# Designing a minibinder against a DUF2726 protein

The target is a DUF2726 domain-containing protein from Ruminococcus.

Target sequence: MNNTYNPLPQYKQMQYINTYGFYPYKERKLLTNNEYRFYYNLVQLADKYNLSVQVKMRLADIIEVDKCKITNQEYMSYFGKIKSKHIDFVLTHKYTMQMIAAIELDDKSHEKQKRIERDAFVNNALTAAGIDFIRSYNFNINSLEPILIYILRKKNIIK

Starting binder sequence: NKIKEYERELEELFKALKKVVKELKEVIKEYEEVGDGDTKLKKDLLVIIMYLAGQVIQRIAEIAITAVKYAKEEEKERQ

Here is the predicted structure of the unmutated complex.
């Protein structure tokens, strides 16, 4: 049985002409076509487990520096590590908004040292905050469900 | 003091690595106990094993990165 193909819906971008100033901005598409295909399937998977999908969240809106573990002088250093990073998708519990898991898409086949360092940092920072980290390779939704079930059982959200 | 910061970070990373390694060992044990007739379960467990192996790699990478930063900071203080 083939998976459903779900192309990114098309819409006409709206724009007003402003005669009082120069505002050189236009709508940016939130997701590429490949990202949307993954997102569509992720939403359906998430719904099975009463989870919602959040898209392109700032890391600093997902976790925060624990001031009990650091000095005031250290705060800006640790905040600086998270302030400009984004996560492709975050699974939250539909009714409590608990942050369950972060999902990053693999956008290239080869890796660079800086990408490895960034991924290691993000993974460890999320995990320290009790949020599991998943990297999805080749936009593969089929391997995601066993991992999600494992995480949900570990967190005692499902049996 | 950056040296103390790195030492604190390494201690937490060691704990995190030990935890993921324990999880990986437990799932490997479960995989080894499943009979060949339950093909779906064995496949799902392999996916989880690959996921956890990836998590171990990320812990090791952060440890290595932090250790390099620690060694560089120690060298600066000796100069």
């Amino acid at each position: 049985m083939n998976n459903t193909y779900n192309p990114l819906p098309q819409y006409k971008q709206m724009q007003y002409i402003n005669t009082y100033g120069f505002y050189p901005y236009k709508e940016r598409k939130l997701l590429t076509n490949n990202e949307y295909r993954f997102y569509y399937n992720l939403v359906q998977l998430a719904d099975k487990y009463n989870l919602s999908v959040q898209v392109k969240m700032r890391l600093a809106d997902i976790i925060e520096v624990d001031k009990c573990k650091i000095t005031n002088q250290e705060y800006m250093s640790y905040f600086g590590k998270i302030k400009s990073k984004h996560i492709d998708f975050v699974l939250t519990h539909k009714y409590t908004m608990q942050m369950i898991a972060a999902i990053e898409l693999d956008d290239k086949s080869h890796e660079k040292q800086k990408r490895i360092e960034r991924d290691a940092f993000v993974n460890n920072a999320l995990t320290a905050a009790g949020i599991d980290f998943i990297r999805s390779y080749n936009f593969n939704i089929n391997s995601l469900e066993p991992i999600l079930i494992y995480i949900l059982r570990k967190k005692n959200i499902i049996k | 003091n950056k040296i103390k910061e790195y030492e604190r970070e390494l201690e937490e990373l060691f704990k995190a690595l030990k935890k993921v390694v324990k999880e990986l060992k437990e799932v490997i044990k479960e995989y080894e106990e499943v009979g060949d007739g339950d093909t779906k379960l064995k496949k799902d467990l392999l996916v989880i094993i690959m996921y956890l192996a990836g998590q171990v790699i990320q812990r090791i990478a952060e440890i290595a990165i932090t250790a390099v930063k620690y060694a560089k900071e120690e060298e600066k203080e000796r100069q």

All structures and outcomes here are computational predictions, and no effect on binding has been measured experimentally.

## Around target Tyr150

The first mutant carries Glu23Thr, in the binder's first helix, and ranks far worse than the starting design. Glu23 forms a hydrogen bond with target Tyr150 and a salt bridge with target Lys154. Threonine only grazes the tyrosine, and binder Val27 loses its contact with that ring too. A short, neutral side chain probably cannot replace glutamate's reach and charge. The starting design remains the incumbent, the best so far.

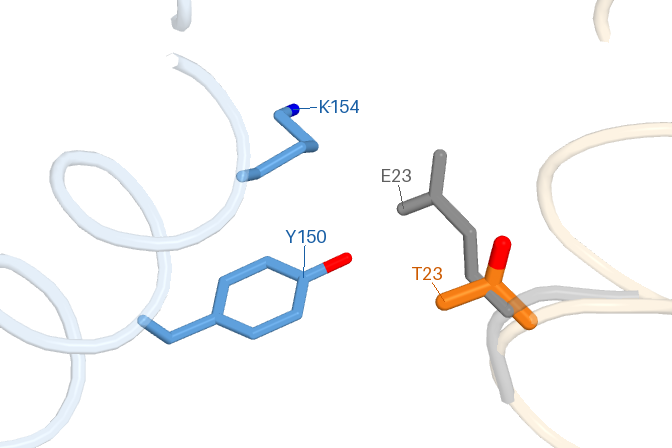
Glu23Thr beside target Tyr150 and Lys154, with the old side chain in gray, the new one in orange and target residues in blue. These views use one predicted model apiece and draw its polar contacts as dashes; the text goes by what most predictions agree on, which may be fewer bonds.

Leu52Val, in the binder's second helix, leaves the ranking about the same. Valine still rests against target Tyr150. Binder Tyr51 gains packing with target Tyr150 and Ile151, while binder Glu9 loses its hydrogen bond to target Tyr78 and binder Gln58 leaves target Asp119. These shifts may cancel, and Leu52 stays.

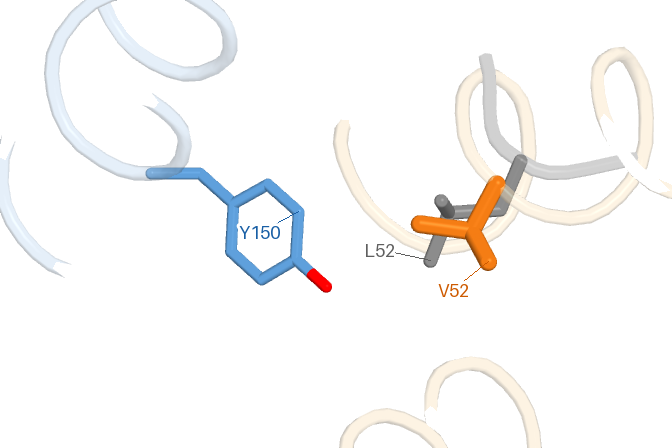
Leu52Val next to target Tyr150.

## The target helices bearing Asn124 and Pro146

Glu62Met, farther along the second helix, ranks better. Glutamate lies against target Ala120 and Asn124 and hydrogen-bonds to the backbone of target Phe121. Methionine keeps the packing and trades that bond for packing with Phe121. Elsewhere, binder Lys69 gains a salt bridge to target Glu117, and the backbone of binder Gln58 replaces binder Arg59 as a hydrogen-bond partner of Asn124. Removing a negative charge near the target's acidic Glu117 and Asp119 is a plausible benefit. Met62 joins the incumbent.

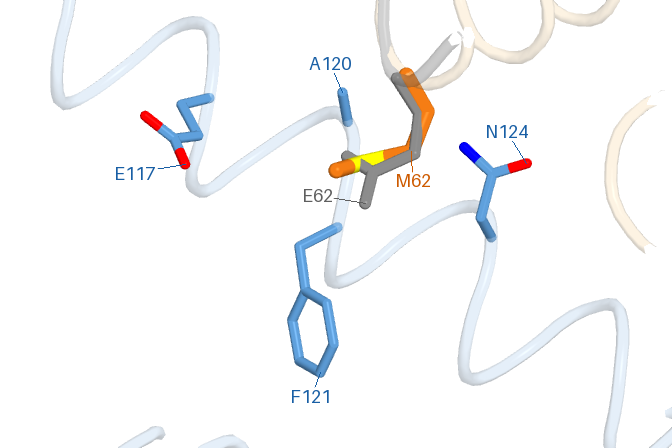
Glu62Met with target Glu117, Ala120, Phe121 and Asn124.

The calculation strongly disfavors Ile48Phe, also in the second helix. Isoleucine sits against target Pro146 and Tyr150, whereas phenylalanine keeps only the tyrosine. Binder Glu23 also loses its hydrogen bond to Tyr150, and binder Leu52 its packing there. The larger ring seems to disturb its neighbors' fit, so Ile48 is retained.

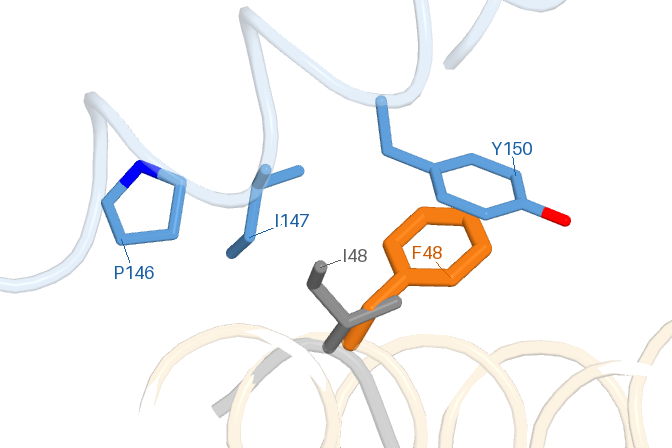
Ile48Phe near target Pro146, Ile147 and Tyr150.

For Arg59Gln, in the same helix, the predicted effect is negative. Arginine hydrogen-bonds to target Asn123 and Thr127; the shorter, neutral glutamine bonds to target Asn124 instead. Despite some new contacts nearby, binder Leu13 comes away from Asn124, and binder Gln55 and Glu9 lose hydrogen bonds to the target. Length or positive charge may matter on this polar patch. Arg59 stays.

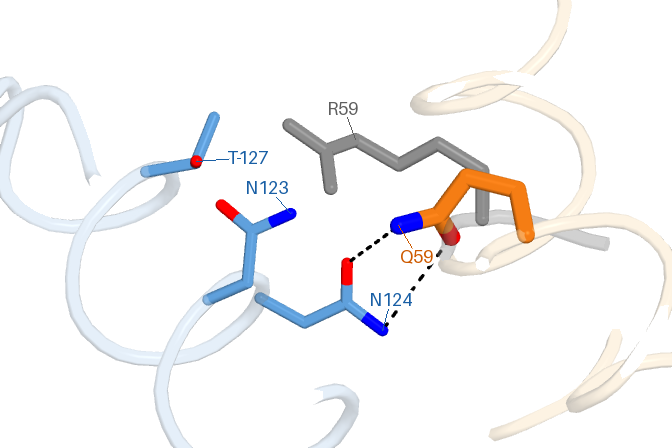
Arg59Gln with target Asn123, Asn124 and Thr127.

Next door, Gln58Leu is favored by the calculation. Glutamine touches target Asn123 and hydrogen-bonds to the backbone of target Ala120. Leucine nestles among target Asp119, Ala120, Asn123 and Phe133, suggesting that this site suits a nonpolar side chain. The gain comes even though binder Arg59 loses its hydrogen bonds and binder Lys69 its salt bridge, so those particular links appear dispensable. Leu58 is carried forward.

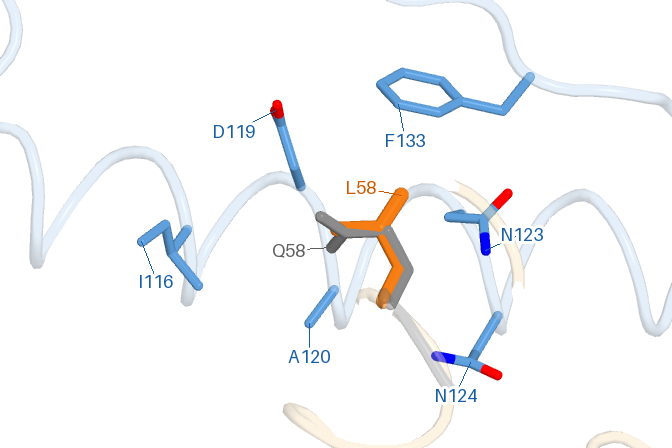
Gln58Leu among target residues including Asp119, Ala120, Asn123 and Phe133.

## The target strand at Phe133 and the binder's periphery

A mutant combining Asp44Ile, Tyr51Ile and Arg59Ile along the second helix ranks far worse. In the incumbent, Asp44 touches target Pro146, and Arg59 only skims the target. Tyr51 lies against target Ile134 and Ile147 and hydrogen-bonds to the backbone of target Phe133, in a strand. The mutant cannot be placed reliably on the target, so there are no new contacts to interpret and no single mutation to blame. None is kept.

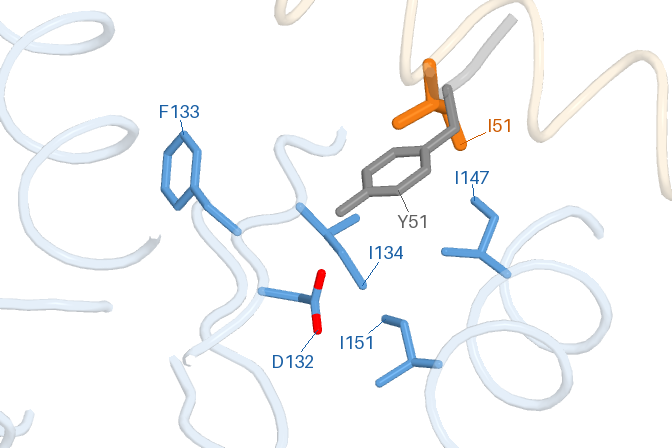
Tyr51Ile with target Asp132, Phe133, Ile134, Ile147 and Ile151.

Lys22Asp makes essentially no difference to the ranking. Neither side chain at this first-helix position has a lasting contact with the target, which probably explains why even a charge reversal is tolerated. The incumbent keeps Lys22.

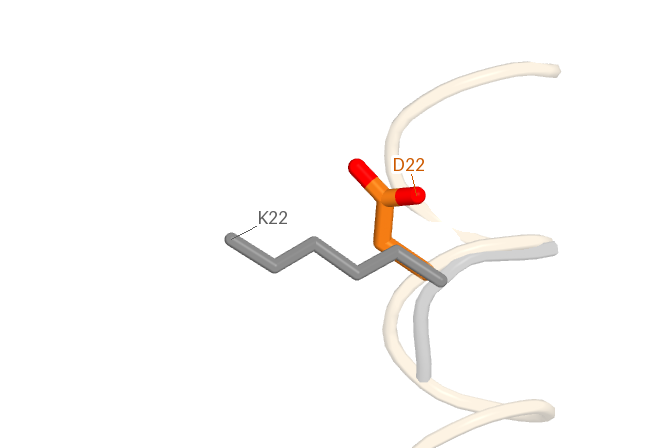
Lys22Asp, with no target residue near enough to be drawn.

Together, Arg8Leu, Ile48Lys and Tyr51His have a large negative predicted effect. Leu8, in the first helix, gives up arginine's salt bridge to target Glu74 and hydrogen bond to target Tyr78. Lys48 still touches target Tyr150, but leaves target Pro146 and brings a positive charge close to target Arg153. His51 keeps the packing with target Ile134 and Ile147 without the bond to the strand's backbone. Charge repulsion and the missing backbone bond are plausible costs, though this mutant cannot separate them. The incumbent stands.

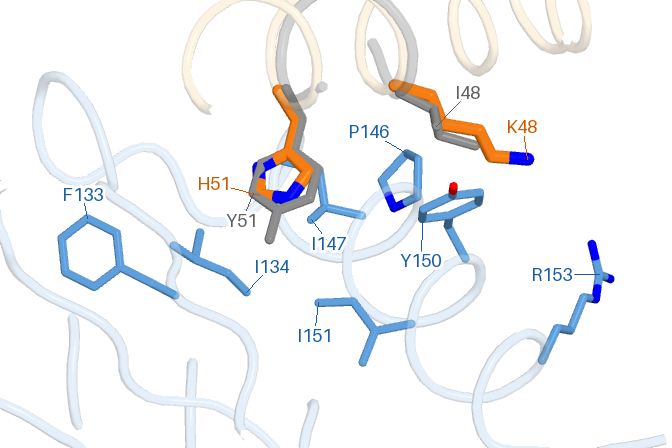
Tyr51His and Ile48Lys near target residues including Phe133, Ile134, Pro146, Tyr150 and Arg153.

With Tyr51Trp, Arg59Lys and Ala61Val, all in the second helix, the design ranks better. Tryptophan preserves tyrosine's packing and the hydrogen bond to the backbone of target Phe133, and its broader ring also reaches target Asp132, Tyr150 and Ile151. Lys59 hydrogen-bonds to target Asn124 and Thr127, which arginine only brushes. Val61 settles against target Ile116 and Ala120, where alanine hardly reaches. Each could contribute through a closer fit, but none is tested alone. All three enter the incumbent.

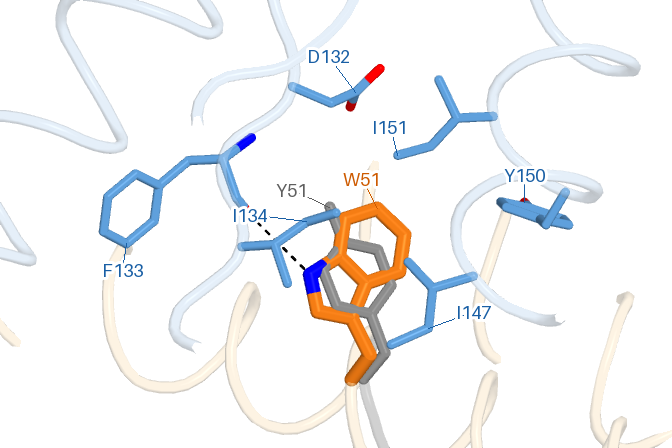
Tyr51Trp with target Asp132, Phe133, Ile134, Ile147, Tyr150 and Ile151.

Arg8Leu, now on its own, ranks about level with the incumbent. The salt bridge to target Glu74 disappears, and leucine finds no stable partner. Exposed salt bridges often contribute little because water competes for the charges. This result suggests that the earlier triple mutant containing Leu8 suffers mainly at binder positions 48 or 51, although the background has since changed. Arg8 remains.

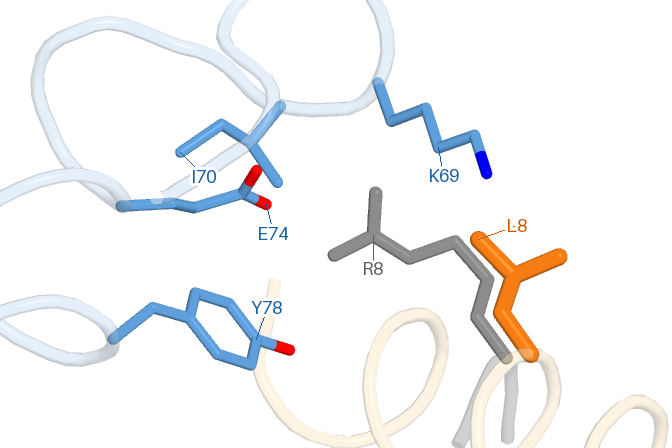
Arg8Leu near target Lys69, Ile70, Glu74 and Tyr78.

## The target surface from Ser143 to Lys154

The second-helix combination of Ile48Val, Leu52Trp and Ile65Lys is strongly disfavored. Val48 still meets target Pro146 and Tyr150, and Trp52 still meets Tyr150, but Lys65 loses isoleucine's contact with target Glu117. Binder Trp51 also parts from Tyr150, and binder Leu13 from target Asn124. Crowding by the new tryptophan or lost packing at position 65 could be responsible, and the smaller Val48 cannot be ruled out. The incumbent is unchanged.

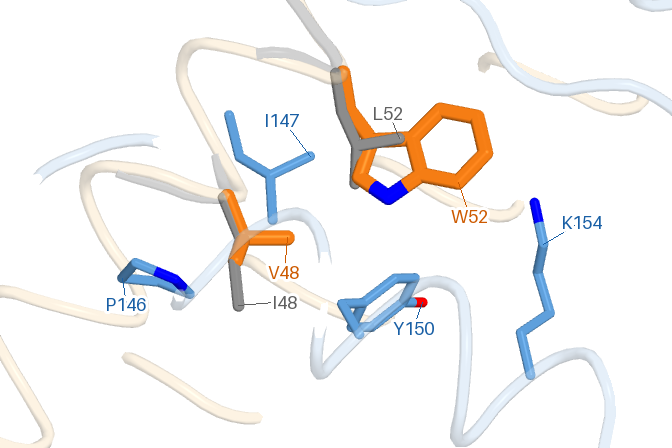
Ile48Val and Leu52Trp with target Pro146, Ile147, Tyr150 and Lys154.

Leu52Arg ranks worse. Like leucine, arginine lies against target Tyr150, and it adds a hydrogen bond to that residue. However, its charge sits near target Lys154, binder Glu23 loses its own bond to Tyr150, and binder Gln55 loses its bond to the backbone of target Phe133. Repulsion and disrupted neighbors probably outweigh the new hydrogen bond, and Leu52 is kept.

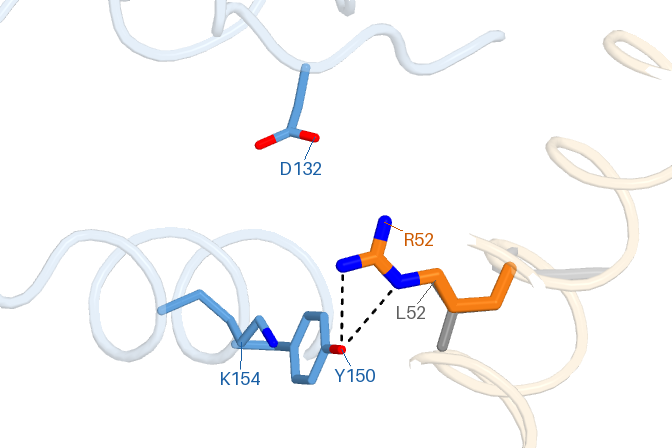
Leu52Arg beside target Asp132, Tyr150 and Lys154.

The predicted effect of Val47Ala, early in the second helix, is roughly neutral. Valine touches target Ser143 and Ile147, while alanine reaches only the serine. The loss may matter little because binder Trp51 also covers Ile147. Val47 stays in the incumbent.

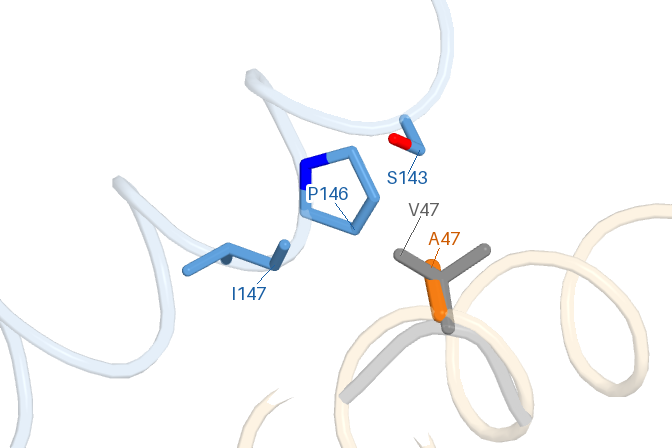
Val47Ala with target Ser143, Pro146 and Ile147.

## The target helices bearing Glu74 and Glu117

Glu5Trp, Arg8Leu and Ile65Tyr together leave the ranking about where it is. In the first helix, Trp5 removes a negative charge beside target Glu74, hydrogen-bonds to that residue and adds packing with target Ile70. Leu8 again forfeits the salt bridge to Glu74, while Tyr65 rests on target Glu117 as isoleucine does. The effects may be individually small or may offset one another. None of the mutations is adopted.

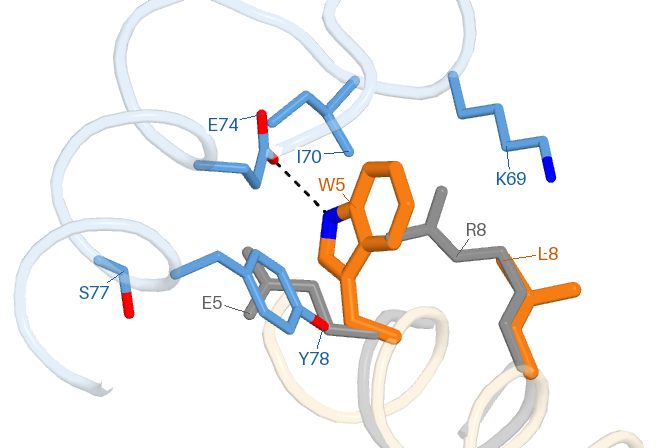
Glu5Trp and Arg8Leu near target Lys69, Ile70, Glu74, Ser77 and Tyr78.

With Glu5Met alone, the design is neither favored nor disfavored by the calculation. Methionine lies against target Tyr78, replacing glutamate's close approach to the like-charged target Glu74. Relieving that repulsion might be expected to help, and the contacts do not explain why it fails to. Glu5 is retained.

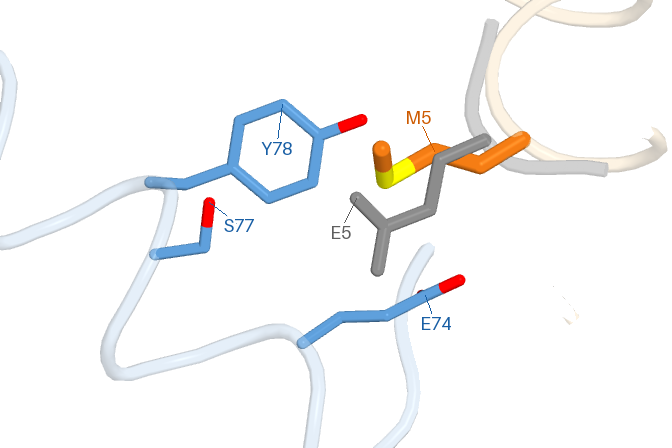
Glu5Met with target Glu74, Ser77 and Tyr78.

A mutant with Glu5Met, Gly35Pro and Met62Gln ranks about the same as the incumbent. Met5 again touches target Tyr78, and binder position 35, in a loop, makes no persistent contact as either residue. Gln62 keeps the packing with target Ala120 and Asn124 and, like the original glutamate, hydrogen-bonds to the backbone of target Phe121. Neutral glutamine thus appears to serve about as well as methionine, which supports charge removal as the reason for the earlier gain, though the accompanying mutations could mask a difference. Met62 stays, as does the rest of the incumbent.

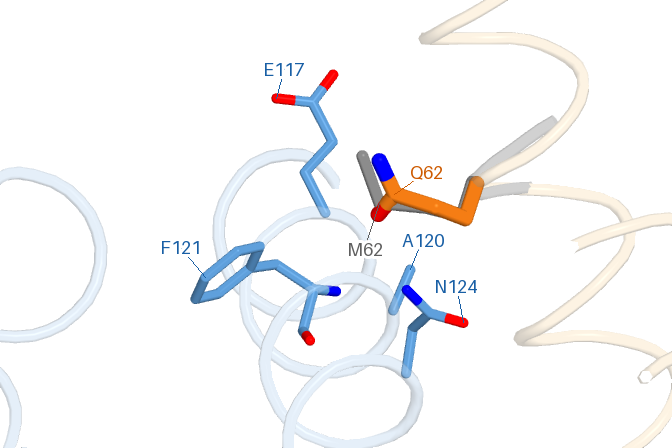
Met62Gln with target Glu117, Ala120, Phe121 and Asn124.

## The whole interface

The best design overall carries Tyr51Trp, Gln58Leu, Arg59Lys, Ala61Val and Glu62Met. It ranks far better than the starting design, and its interface is predicted with confidence.

Final binder sequence: NKIKEYERELEELFKALKKVVKELKEVIKEYEEVGDGDTKLKKDLLVIIMWLAGQVILKIVMIAITAVKYAKEEEKERQ

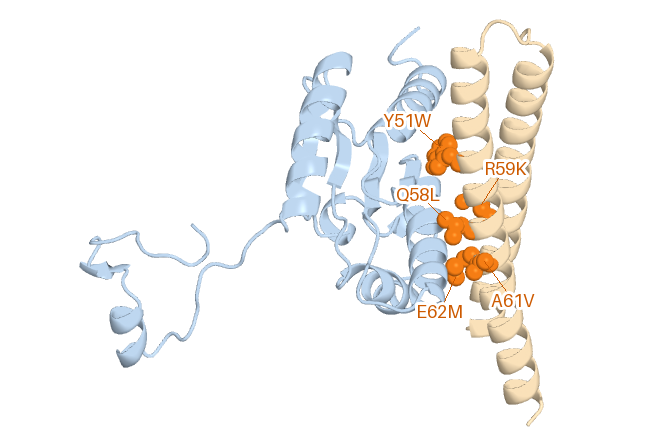
The final complex, with the target in pale blue, the binder in pale orange and the side chains that differ from the start as orange spheres.

The predictions favor a binder whose second helix carries most of the interface. Facing the target helix around Ala120, they prefer leucine at binder position 58 and an uncharged residue at 62, either methionine or probably glutamine. At 59, a long, positive side chain appears preferable to glutamine. Position 51 seems to suit a large aromatic residue that can also hydrogen-bond to the target strand, although Trp51, Lys59 and the small hydrophobic Val61 are supported only as a set.

Around target Tyr150, the calculation favors glutamate at binder position 23 and medium-sized aliphatic side chains nearby: isoleucine at 48, and leucine or valine at 52. It argues against a short neutral residue at 23, phenylalanine at 48 and arginine at 52, close to target Lys154. Lysine at 48 and tryptophan at 52 are suspect too, though seen only in combinations. Binder positions 5, 8, 22 and 47 tolerate the substitutions tried. The predicted preference is for close nonpolar packing along the second helix, without crowding target Tyr150 or adding positive charge beside it.